# Antibody variants against the FKBP-type domain of trigger factor

An aspartate stands out in this site, a negative charge on a loop beside a cluster of phenylalanine and tyrosine rings. The target is the FKBP-type PPIase domain of trigger factor from Mesomycoplasma hyopneumoniae, and the binder is an antibody Fv. All structures and binding effects described here are computed, and none is measured.

Target sequence: GDVINFNFKGFIDDEPFDGGEGENFDLRIGSNSFIAGFEEQLVGLEIKKEADIYVTFPENYQVHTYANKKARFRVKINKIKENQPA

Starting design: VH: EVQLVQSGAEVKKPGESLKISCKGSGYSTKIYEIGWVRQMPGKGLEWMGMIDMSKSKAYYSEKFKVQVTISADKSISTAYLQWSSLKASDTAMYYCARVPGWLTPEKFYWGQGTLVTVSS VL: DIVMTQTPLSLSVTPGQPASISCRSSQSLLDSGNKIELHWYLQKPGQSPQLLIYEASNRASGVPDRFSGSGSGTDFTLKISRVEAEDVGVYYCMQFVQGLPTFGQGTKVEIK

This is the structural model for those sequences.
């Protein structure tokens, strides 16, 4: 799919967490590189408008601090790079 | 810049107690983990355990579960590795490491090491 | 625990010659985010471990391009296209896909 370029900042219990922040990050929709449910919420957002996304880290996540924790991501989409058909 | 500074080298006798420290700086978050790694003289690296700094909850490898205590003082960003009764076989270099954050490029940040020598 | 097996355990290399180190895991190292959680470290004499390759194939910042990593599933390789004197040390593969990380036994690289 499409590639979404966006800024994000994540919070657990209203505290920023390690590695939860990025600017001009490219995410290919369908890659599943973010937490489950993140891509679906991101796709529905307006470009260049701040919004919150809510997801939960997997119970078996390898970093114990994050496992099974609900995270809030403040995001802002910068641009959408549509996938070109062959 | 993330930095981990460990306490200085220790020379101890069998049966003595010891607590070594790992103090972190250069990060703006309170939600992270610190791990401890042992390297016996001339041997490879082995993970001993980790601690969730936000909850002060430690997780151990089975090998080290009863041999050491991992603890934290999050108010000063410091993790500890502690023995109640040292053995000669505890002679090793001990490293602390900051566990990679989510989506950071994957690297553990390492302390400089603390050499612990236990001899009579 | 996931067992990491390195071969060879020791390499003696003429300067300028290539070196190759194999690492095999007891199970897949693909995590829930579709990342390969296989990383390569170099421990130079008297130093802390330093990251060379993360996620099987990505060079860490400042690492020369003579170092490359490859592999997937359970089989991974670190290659040094031309070994230099500064490359001497012990190389470790490490997994962090689930539970605590585990290291391979290490491969000592030295110059003939």
């Amino acid at each position: 799919g499409d590639v979404i370029n966006f800024n994000f900042k994540g919070f657990i219990d209203d505290e920023p967490f390690d590695g939860g922040e990025g600017e001009n990050f490219d995410l290919r929709i369908g890659s599943n590189s973010f937490i489950a449910g993140f891509e679906e919420q991101l796709v529905g957002l307006e470009i260049k408008k701040e919004a919150d996304i809510y997801v939960t880290f997997p119970e078996n996540y390898q970093v114990h601090t994050y496992a099974n924790k609900k995270a809030r991501f403040r995001v802002k989409i910068n641009k959408i790079k549509e996938n070109q058909p062959a | 810049e993330v930095q981990l500074v460990q306490s200085g080298a220790e020379v101890k006798k069998p049966g003595e107690s010891l607590k070594i420290s790992c103090k972190g700086s250069g990060y703006s978050t309170k939600i992270y983990e610190i791990g401890w790694v042992r390297q016996m003289p001339g041997k490879g690296l082995e993970w001993m355990g980790m601690i969730d700094m936000s909850k002060s909850k430690a997780y151990y490898s089975e090998k080290f579960k009863v041999q050491v205590t991992i603890s934290a003082d999050k108010s000063i960003s410091t993790a500890y590795l502690q023995w109640s009764s040292l053995k000669a076989s505890d002679t090793a270099m001990y490293y602390c490491a900051r566990v990679p954050g989510w989506l950071t490029p994957e690297k553990f940040y390492w302390g400089q090491g603390t050499l612990v020598t236990v001899s009579s | 625990d996931i067992v990491m097996t390195q071969t060879p355990l020791s390499l003696s290399v003429t300067p300028g010659q290539p070196a190759s180190i194999s690492c095999r895991s007891s199970q897949s190292l693909l995590d829930s985010g579709n990342k390969i959680e296989l990383h390569w470290y170099l421990q130079k004499p008297g130093q802390s471990p330093q990251l060379l390759i993360y996620e099987a194939s990505n060079r860490a910042s400042g690492v020369p391009d003579r170092f490359s990593g490859s592999g997937s599933g359970t089989d991974f390789t670190l290659k040094i296209s031309r070994v230099e004197a500064e490359d001497v040390g012990v190389y470790y593969c490490m997994q962090f896909v689930q539970g605590l990380p585990t290291f391979g036994q290490g491969t000592k690289v030295e110059i003939k």

Binder residues carry H: for the heavy chain or L: for the light chain, and target residues have no prefix. Numbering runs sequentially along each chain and follows no antibody scheme.

In the starting model the aspartate, D18, forms a salt bridge with H:R98, while H:W102 and H:L103 lie against the aromatic cluster. The stretch from Q62 to T65 meets residues from both chains.

## H:L103R

Model output for H:L103R shows improved binding to the target compared with the starting design. Leucine at this CDR-H3 position rests against F8 and F34. Arginine keeps F34, trades F8 for F25 and adds a hydrogen bond to the backbone of S33.

Its long stem can lie along aromatic rings while its tip donates to a backbone carbonyl, which probably suits this mixed surface. The edit is carried forward, and this variant becomes the running best.

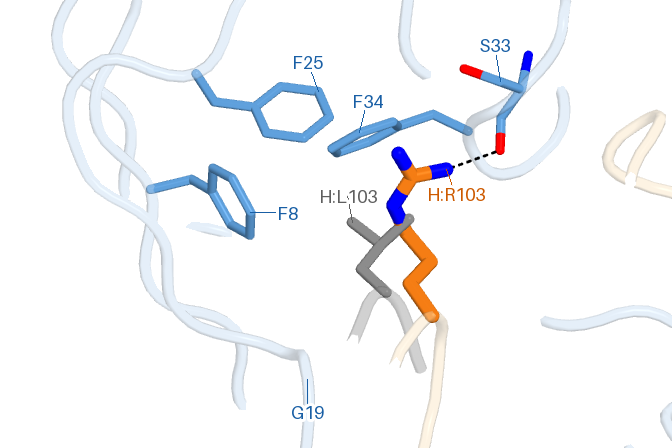
H:L103R near F8, F25, S33 and F34, with the old side chain in gray, the new one in orange and target residues in blue. In every panel, a dashed line is a polar contact in that particular model; the text counts only contacts that most of the models share.

## L:S32L

With L:S32L, the binder is predicted to hold the target more loosely. The CDR-L1 serine only grazes N32, P58 and Y61, whereas leucine settles against P58. That added contact does not explain the loss, though a larger, nonpolar group may be poorly accommodated at this edge of the interface. Serine stays.

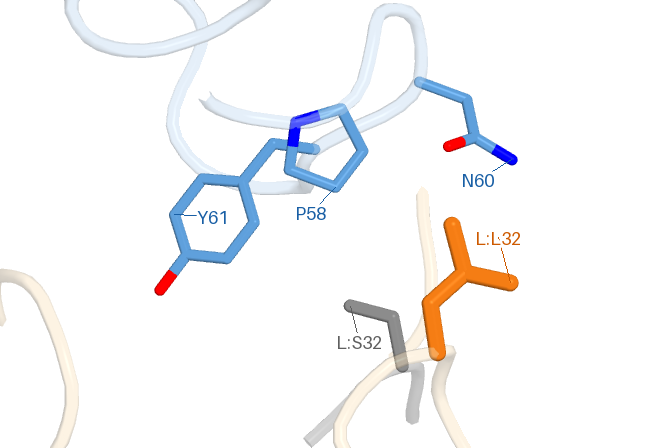
L:S32L shown with target residues P58, N60 and Y61.

## H:R103G

For the binder carrying H:R103G, the predicted association with the target is strongly disfavored relative to the running best. Arginine lies against F25 and F34 and bonds to the S33 backbone, while the glycine variant cannot be placed reliably on the target. Glycine has no side chain to make those contacts and may also loosen CDR-H3. Arginine is retained.

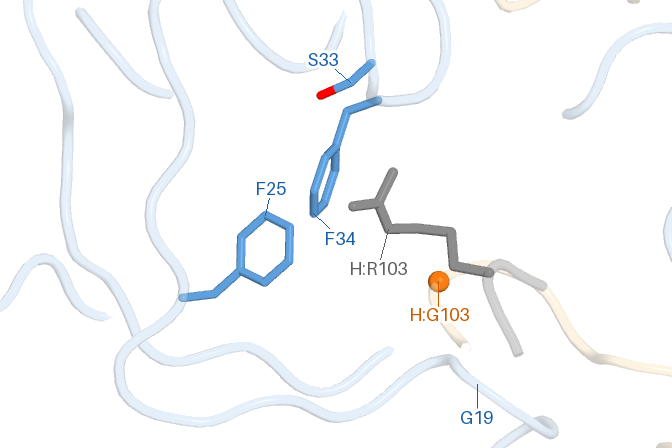
H:R103G shown with target residues G19, F25, S33 and F34.

## H:D52Y

When H:D52Y is introduced into the running best, modelled binding is greatly weakened. The CDR-H2 aspartate sits against T65 and hydrogen-bonds to it. The tyrosine variant yields no dependable structure of the complex, so its contacts are unknown. A short carboxylate is a good partner for a threonine hydroxyl, and a bulky ring probably cannot fit the same space. The edit is dropped.

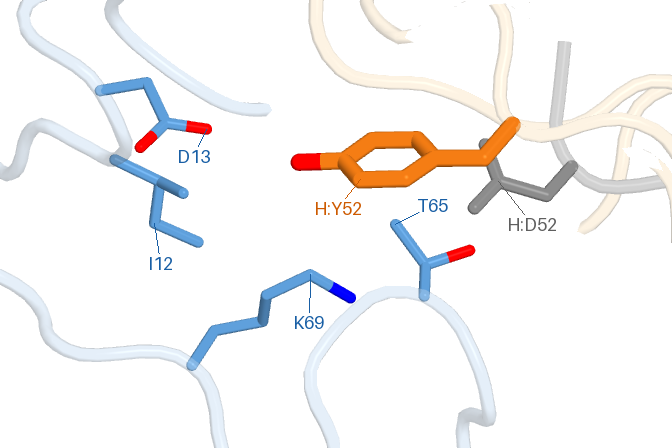
H:D52Y beside I12, D13, T65 and K69 of the target.

## L:Q98L

Consider L:Q98L. Relative to the running best, the predicted affinity is neither appreciably raised nor lowered. Glutamine in CDR-L3 brushes N60 and Q62, and leucine makes closer contact with N60. A nonpolar side chain presumably earns little from touching a polar amide. The running best keeps glutamine.

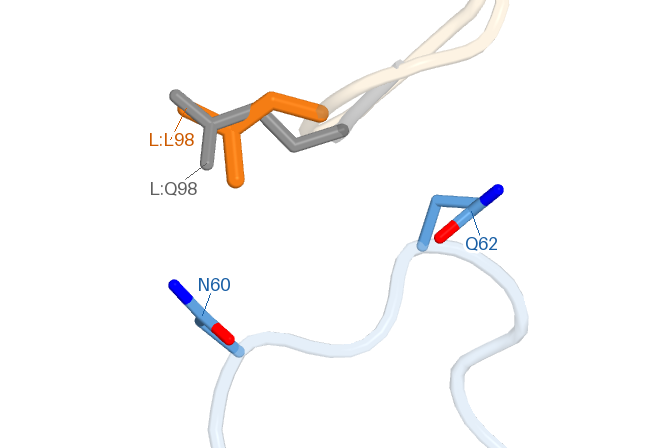
L:Q98L beside N60 and Q62 of the target.

## H:G101F

The computed binding outcome for H:G101F, compared with the running best, is a large loss. This CDR-H3 glycine makes only glancing contact with D18, Y61 and Y66, and with phenylalanine no trustworthy binding arrangement emerges. Light contact need not mean spare room: glycine may permit a close approach or a backbone shape that the loop depends on. Glycine remains.

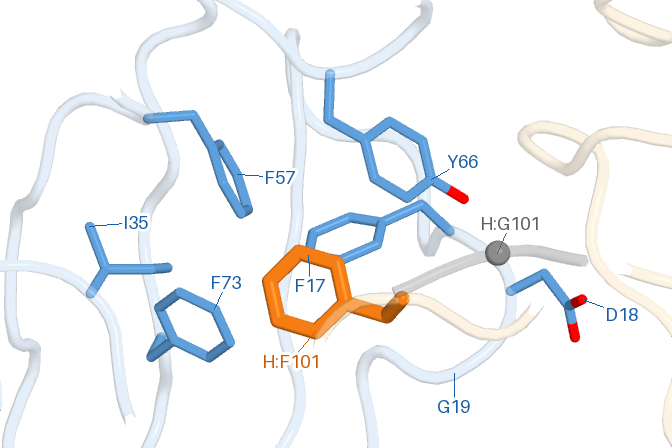
H:G101F among target residues including F17, D18, F57 and Y66.

## L:N34M

Model output for L:N34M shows impaired binding to the target. The CDR-L1 asparagine hydrogen-bonds to the backbone of S31, while methionine merely skims S31 and N32. Losing the amide, with no close packing in return, is the likely cost. The edit is not kept.

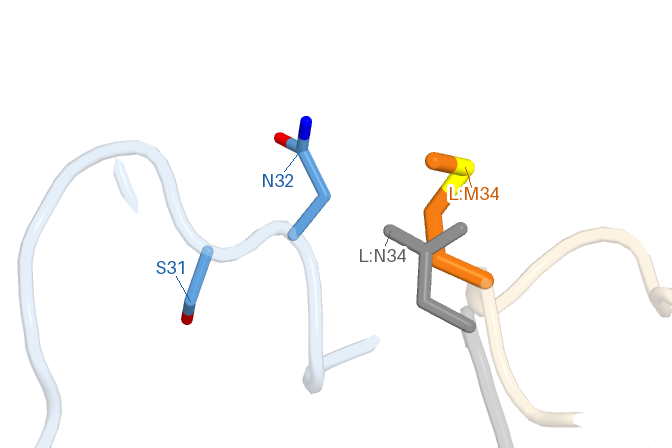
L:N34M with target residues S31 and N32.

## H:W102F

With H:W102F, the binder is predicted to hold the target about as well as the running best does. Tryptophan in CDR-H3 nests among F17, G19, G20, F34, I35, F57, Y61, Y66 and F73, and its backbone bonds to that of D18. Phenylalanine keeps the bond and most of the packing, giving up G20 and Y66.

Elsewhere, H:T29 exchanges its bond to the P16 backbone for contact with F17 and D18, and L:Q98 meets N60. H:I31 leaves T65, and H:E33 loses a hydrogen bond to H64. The smaller ring seems to fill the aromatic pocket adequately, but it offers no advantage and tryptophan stays.

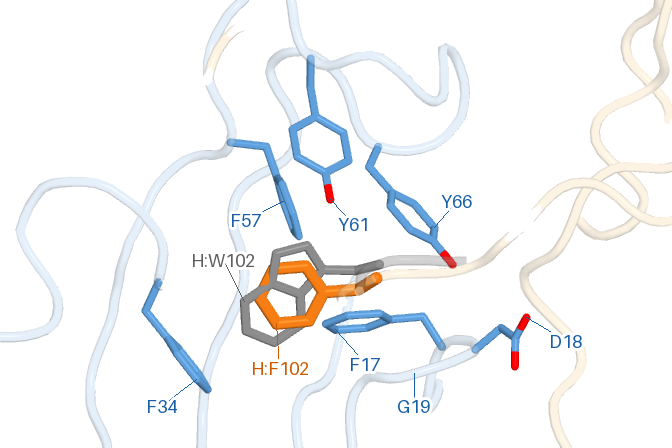
H:W102F among target residues including F17, F34, F57, Y61 and Y66.

## H:W102I

For the binder carrying H:W102I, the modelled association is heavily disfavored relative to the running best. The extensive aromatic contacts of tryptophan give way to a complex too uncertain to interpret. Since phenylalanine is tolerated, hydrophobicity alone appears insufficient, and a short, branched side chain probably cannot stand in for a flat ring. The edit is dropped.

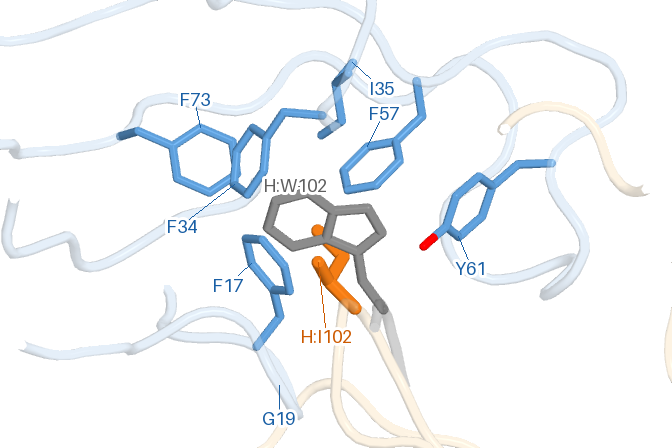
H:W102I with target residues including F17, F34, I35, F57 and F73.

## L:G99S

When L:G99S is introduced into the running best, predicted binding is improved. Glycine in CDR-L3 scarcely reaches Q62. Serine sits against both Q62 and H64 and hydrogen-bonds to the histidine. A small hydroxyl side chain plausibly closes a gap against this polar loop without crowding it. The edit joins H:L103R in the running best.

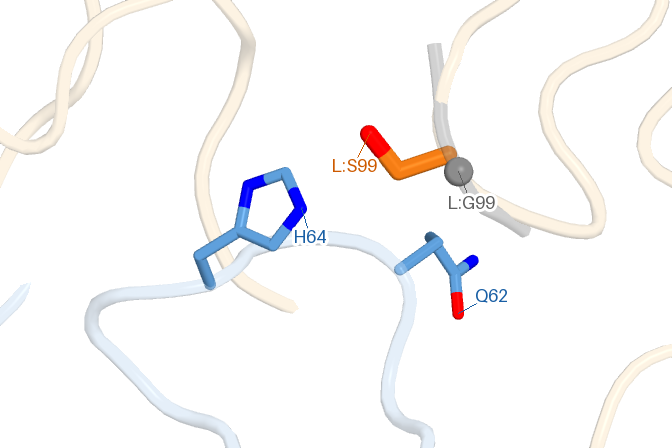
L:G99S with target residues Q62 and H64.

## H:G101H

Consider H:G101H. Relative to the running best, the computed affinity is sharply lowered. Glycine lightly touches D18 and Y66, whereas histidine presses against D18 and G19 and bonds to D18 through its backbone. H:T29 and H:I31 also gain contact with D18, and H:E33 shifts a hydrogen bond from H64 to T65.

However, H:W102 loses its backbone bond to D18, and L:N34 loses its bond to S31. A side chain here seems to disturb how the surrounding loops sit, outweighing the new contacts. Glycine is retained.

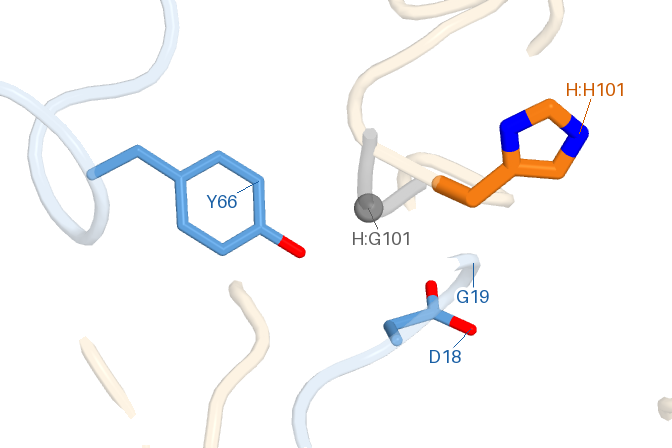
H:G101H beside D18, G19 and Y66 of the target.

## H:G101V

The predicted binding outcome for H:G101V, set against the running best, is a large loss. Glycine lies just within reach of D18 and Y66, and the valine variant has no reliable placement. Valine, histidine and phenylalanine differ widely in chemistry, so their shared result suggests a need for the small size or backbone freedom of glycine. The running best is unchanged.

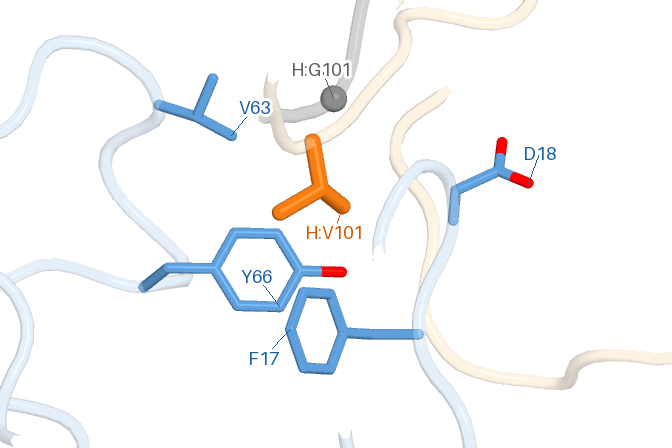
H:G101V beside F17, D18, V63 and Y66 of the target.

## H:W102Y

Model output for H:W102Y shows impaired binding to the target. Tyrosine preserves the backbone bond to D18 and the packing of tryptophan apart from G20, and it adds a hydrogen bond to the I35 backbone.

The contacts alone do not explain the decline. Because phenylalanine is tolerated, one inference is that burying the hydroxyl costs more than its bond returns. Tryptophan stays.

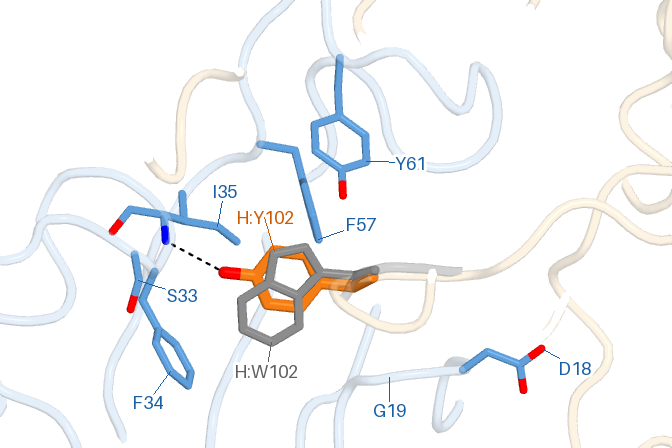
H:W102Y among target residues including D18, F34, I35 and F57.

## H:R103V

With H:R103V, the binder is expected to hold the target far more loosely. In the model of the running best, arginine lies along F25 and F34. Valine reaches neither and touches F8 instead.

Other contacts shift too. H:D52 loses its bond to T65, H:W102 leaves G19, and H:E33 moves a bond from H64 to T65, while H:I31 gains a backbone bond to D18 and H:V99 meets V63. Together with the glycine result, this suggests that the position needs length. Arginine is kept.

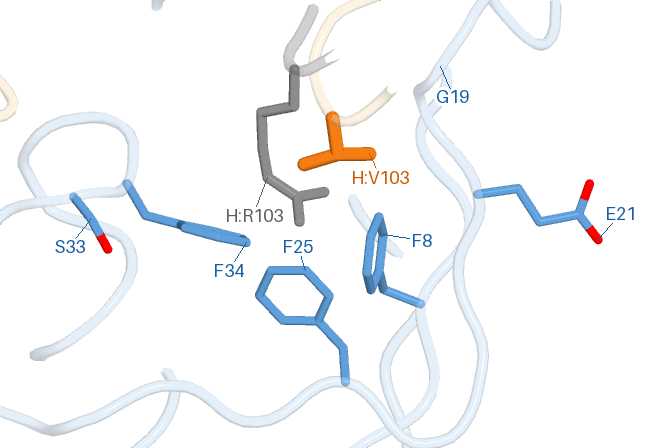
H:R103V with target residues including F8, F25, S33 and F34.

## H:P100R

For the binder carrying H:P100R, the predicted association with the target is favored over the running best. Proline in CDR-H3 only brushes V63. Arginine hydrogen-bonds to Y61, and L:D31 gains a hydrogen bond to Q62.

A long donor side chain appears to suit this polar stretch, although release of the backbone constraint imposed by proline could also contribute. The edit is carried forward.

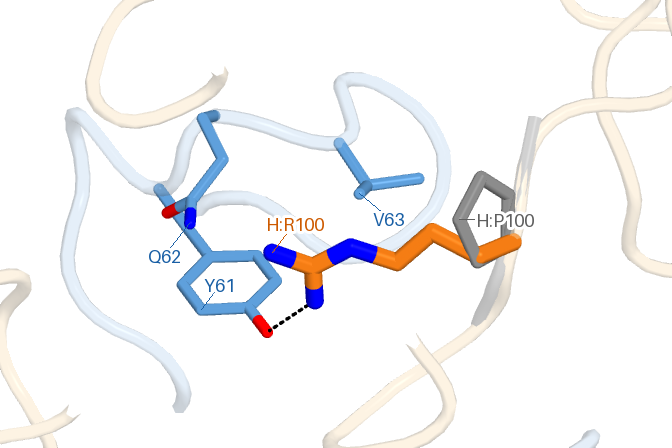
H:P100R with target residues Y61, Q62 and V63.

## H:W102S

When H:W102S is introduced into the running best, computed binding is severely weakened. Tryptophan spans the pocket lined by F17, F34, F57 and their neighbors, while the position of the serine variant on the target is uncertain. A small polar side chain would probably leave that hydrophobic space empty. The edit is dropped.

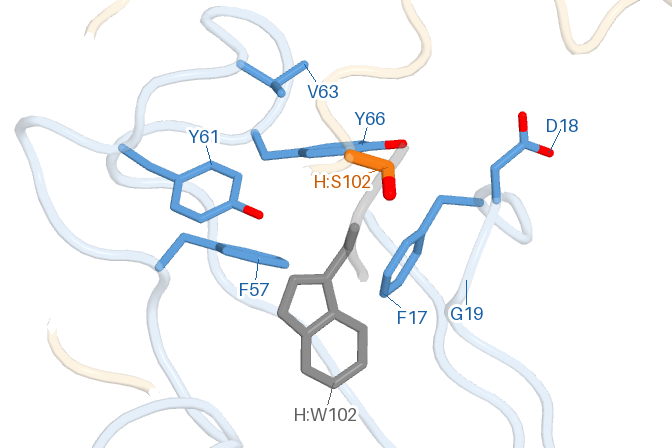
H:W102S laid onto the pose of the earlier design, with target residues including F17, D18, F57, Y61 and Y66.

## L:Q98Y

Consider L:Q98Y. Relative to the running best, the predicted affinity is lowered. Glutamine makes marginal contact with Q62, and tyrosine is similarly loose against N60 and Q62. These contacts offer no clear reason for the loss. Neither leucine nor tyrosine helps here, and glutamine remains.

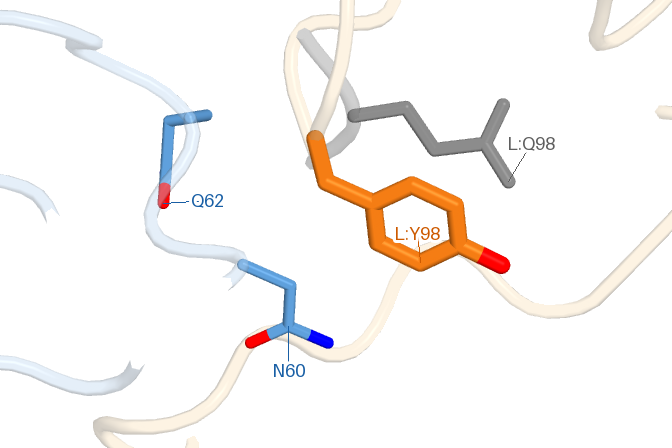
L:Q98Y beside N60 and Q62 of the target.

## H:W102M

The modelled binding outcome for H:W102M, compared with the running best, is a large loss. Methionine still touches F34, F57 and F73, but gives up F17, G19, G20, I35, Y61, Y66 and the backbone bond to D18.

CDR-H1 contacts change as well: H:T29 moves from P16 to F17 and D18, H:I31 leaves T65 and bonds to the D18 backbone, and H:E33 no longer rests on H64. A flexible, slender chain apparently cannot replace the broad face of a ring. Tryptophan stays.

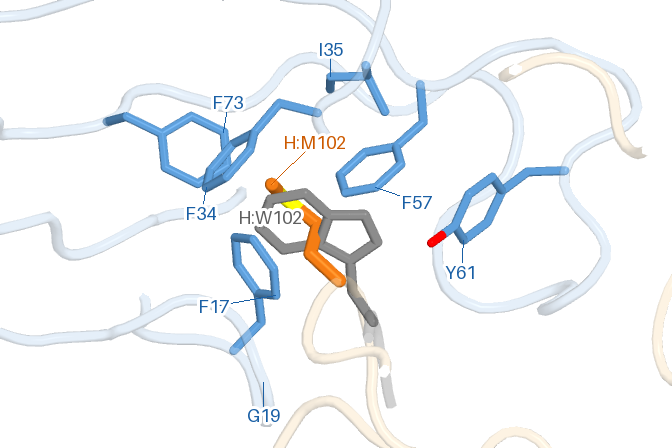
H:W102M among target residues including F17, F34, F57 and F73.

## The design with H:P100R, H:L103R and L:G99S

The best design overall carries H:P100R, H:L103R and L:G99S. It is predicted to bind far better than the starting design, with moderate confidence in the modelled interface.

Final design: VH: EVQLVQSGAEVKKPGESLKISCKGSGYSTKIYEIGWVRQMPGKGLEWMGMIDMSKSKAYYSEKFKVQVTISADKSISTAYLQWSSLKASDTAMYYCARVRGWRTPEKFYWGQGTLVTVSS VL: DIVMTQTPLSLSVTPGQPASISCRSSQSLLDSGNKIELHWYLQKPGQSPQLLIYEASNRASGVPDRFSGSGSGTDFTLKISRVEAEDVGVYYCMQFVQSLPTFGQGTKVEIK

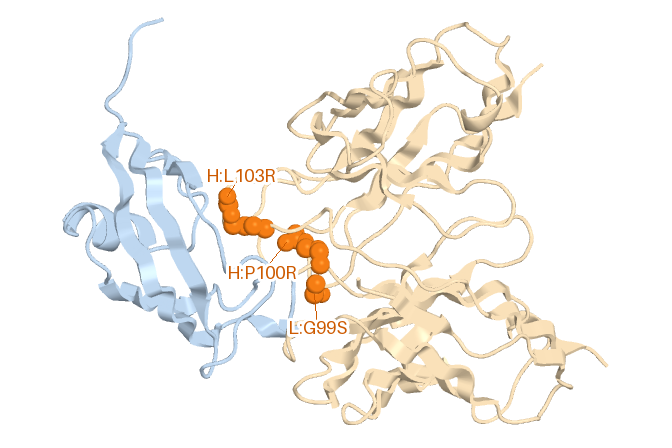
The whole final complex, with the target in pale blue, the binder in pale orange and the side chains that differ from the start as orange spheres.

## What this target wants from a binder

The predictions favor a CDR-H3 that puts an aromatic ring into the pocket formed by F17, F34, I35, F57, Y61, Y66 and F73. At H:102, tryptophan and phenylalanine fare about equally, tyrosine worse, and isoleucine, methionine and serine far worse. The favored neighbors are glycine at H:101, arginine at H:100 to bond with Y61, and arginine at H:103 to reach F34 and, in some models, the S33 backbone.

Around the pocket, the predictions favor compact polar side chains: aspartate at H:52 for T65, asparagine at L:34 for the S31 backbone, and serine at L:99 against H64, although its hydrogen bond is absent from the final model. That model also pairs H:R98 with D18, places H:I31 against I12, E15, T65 and Y66, and runs H:E33 along V63 to T65, with L:D31, L:E37 and L:F96 around Q62. No variant tests those positions.

The edits to avoid, by these predictions, are adding a side chain at H:101, removing the ring at H:102, shortening H:103, and putting bulky or nonpolar groups at H:52, L:32 or L:34. At L:98, leucine brings no predicted benefit and tyrosine is disfavored.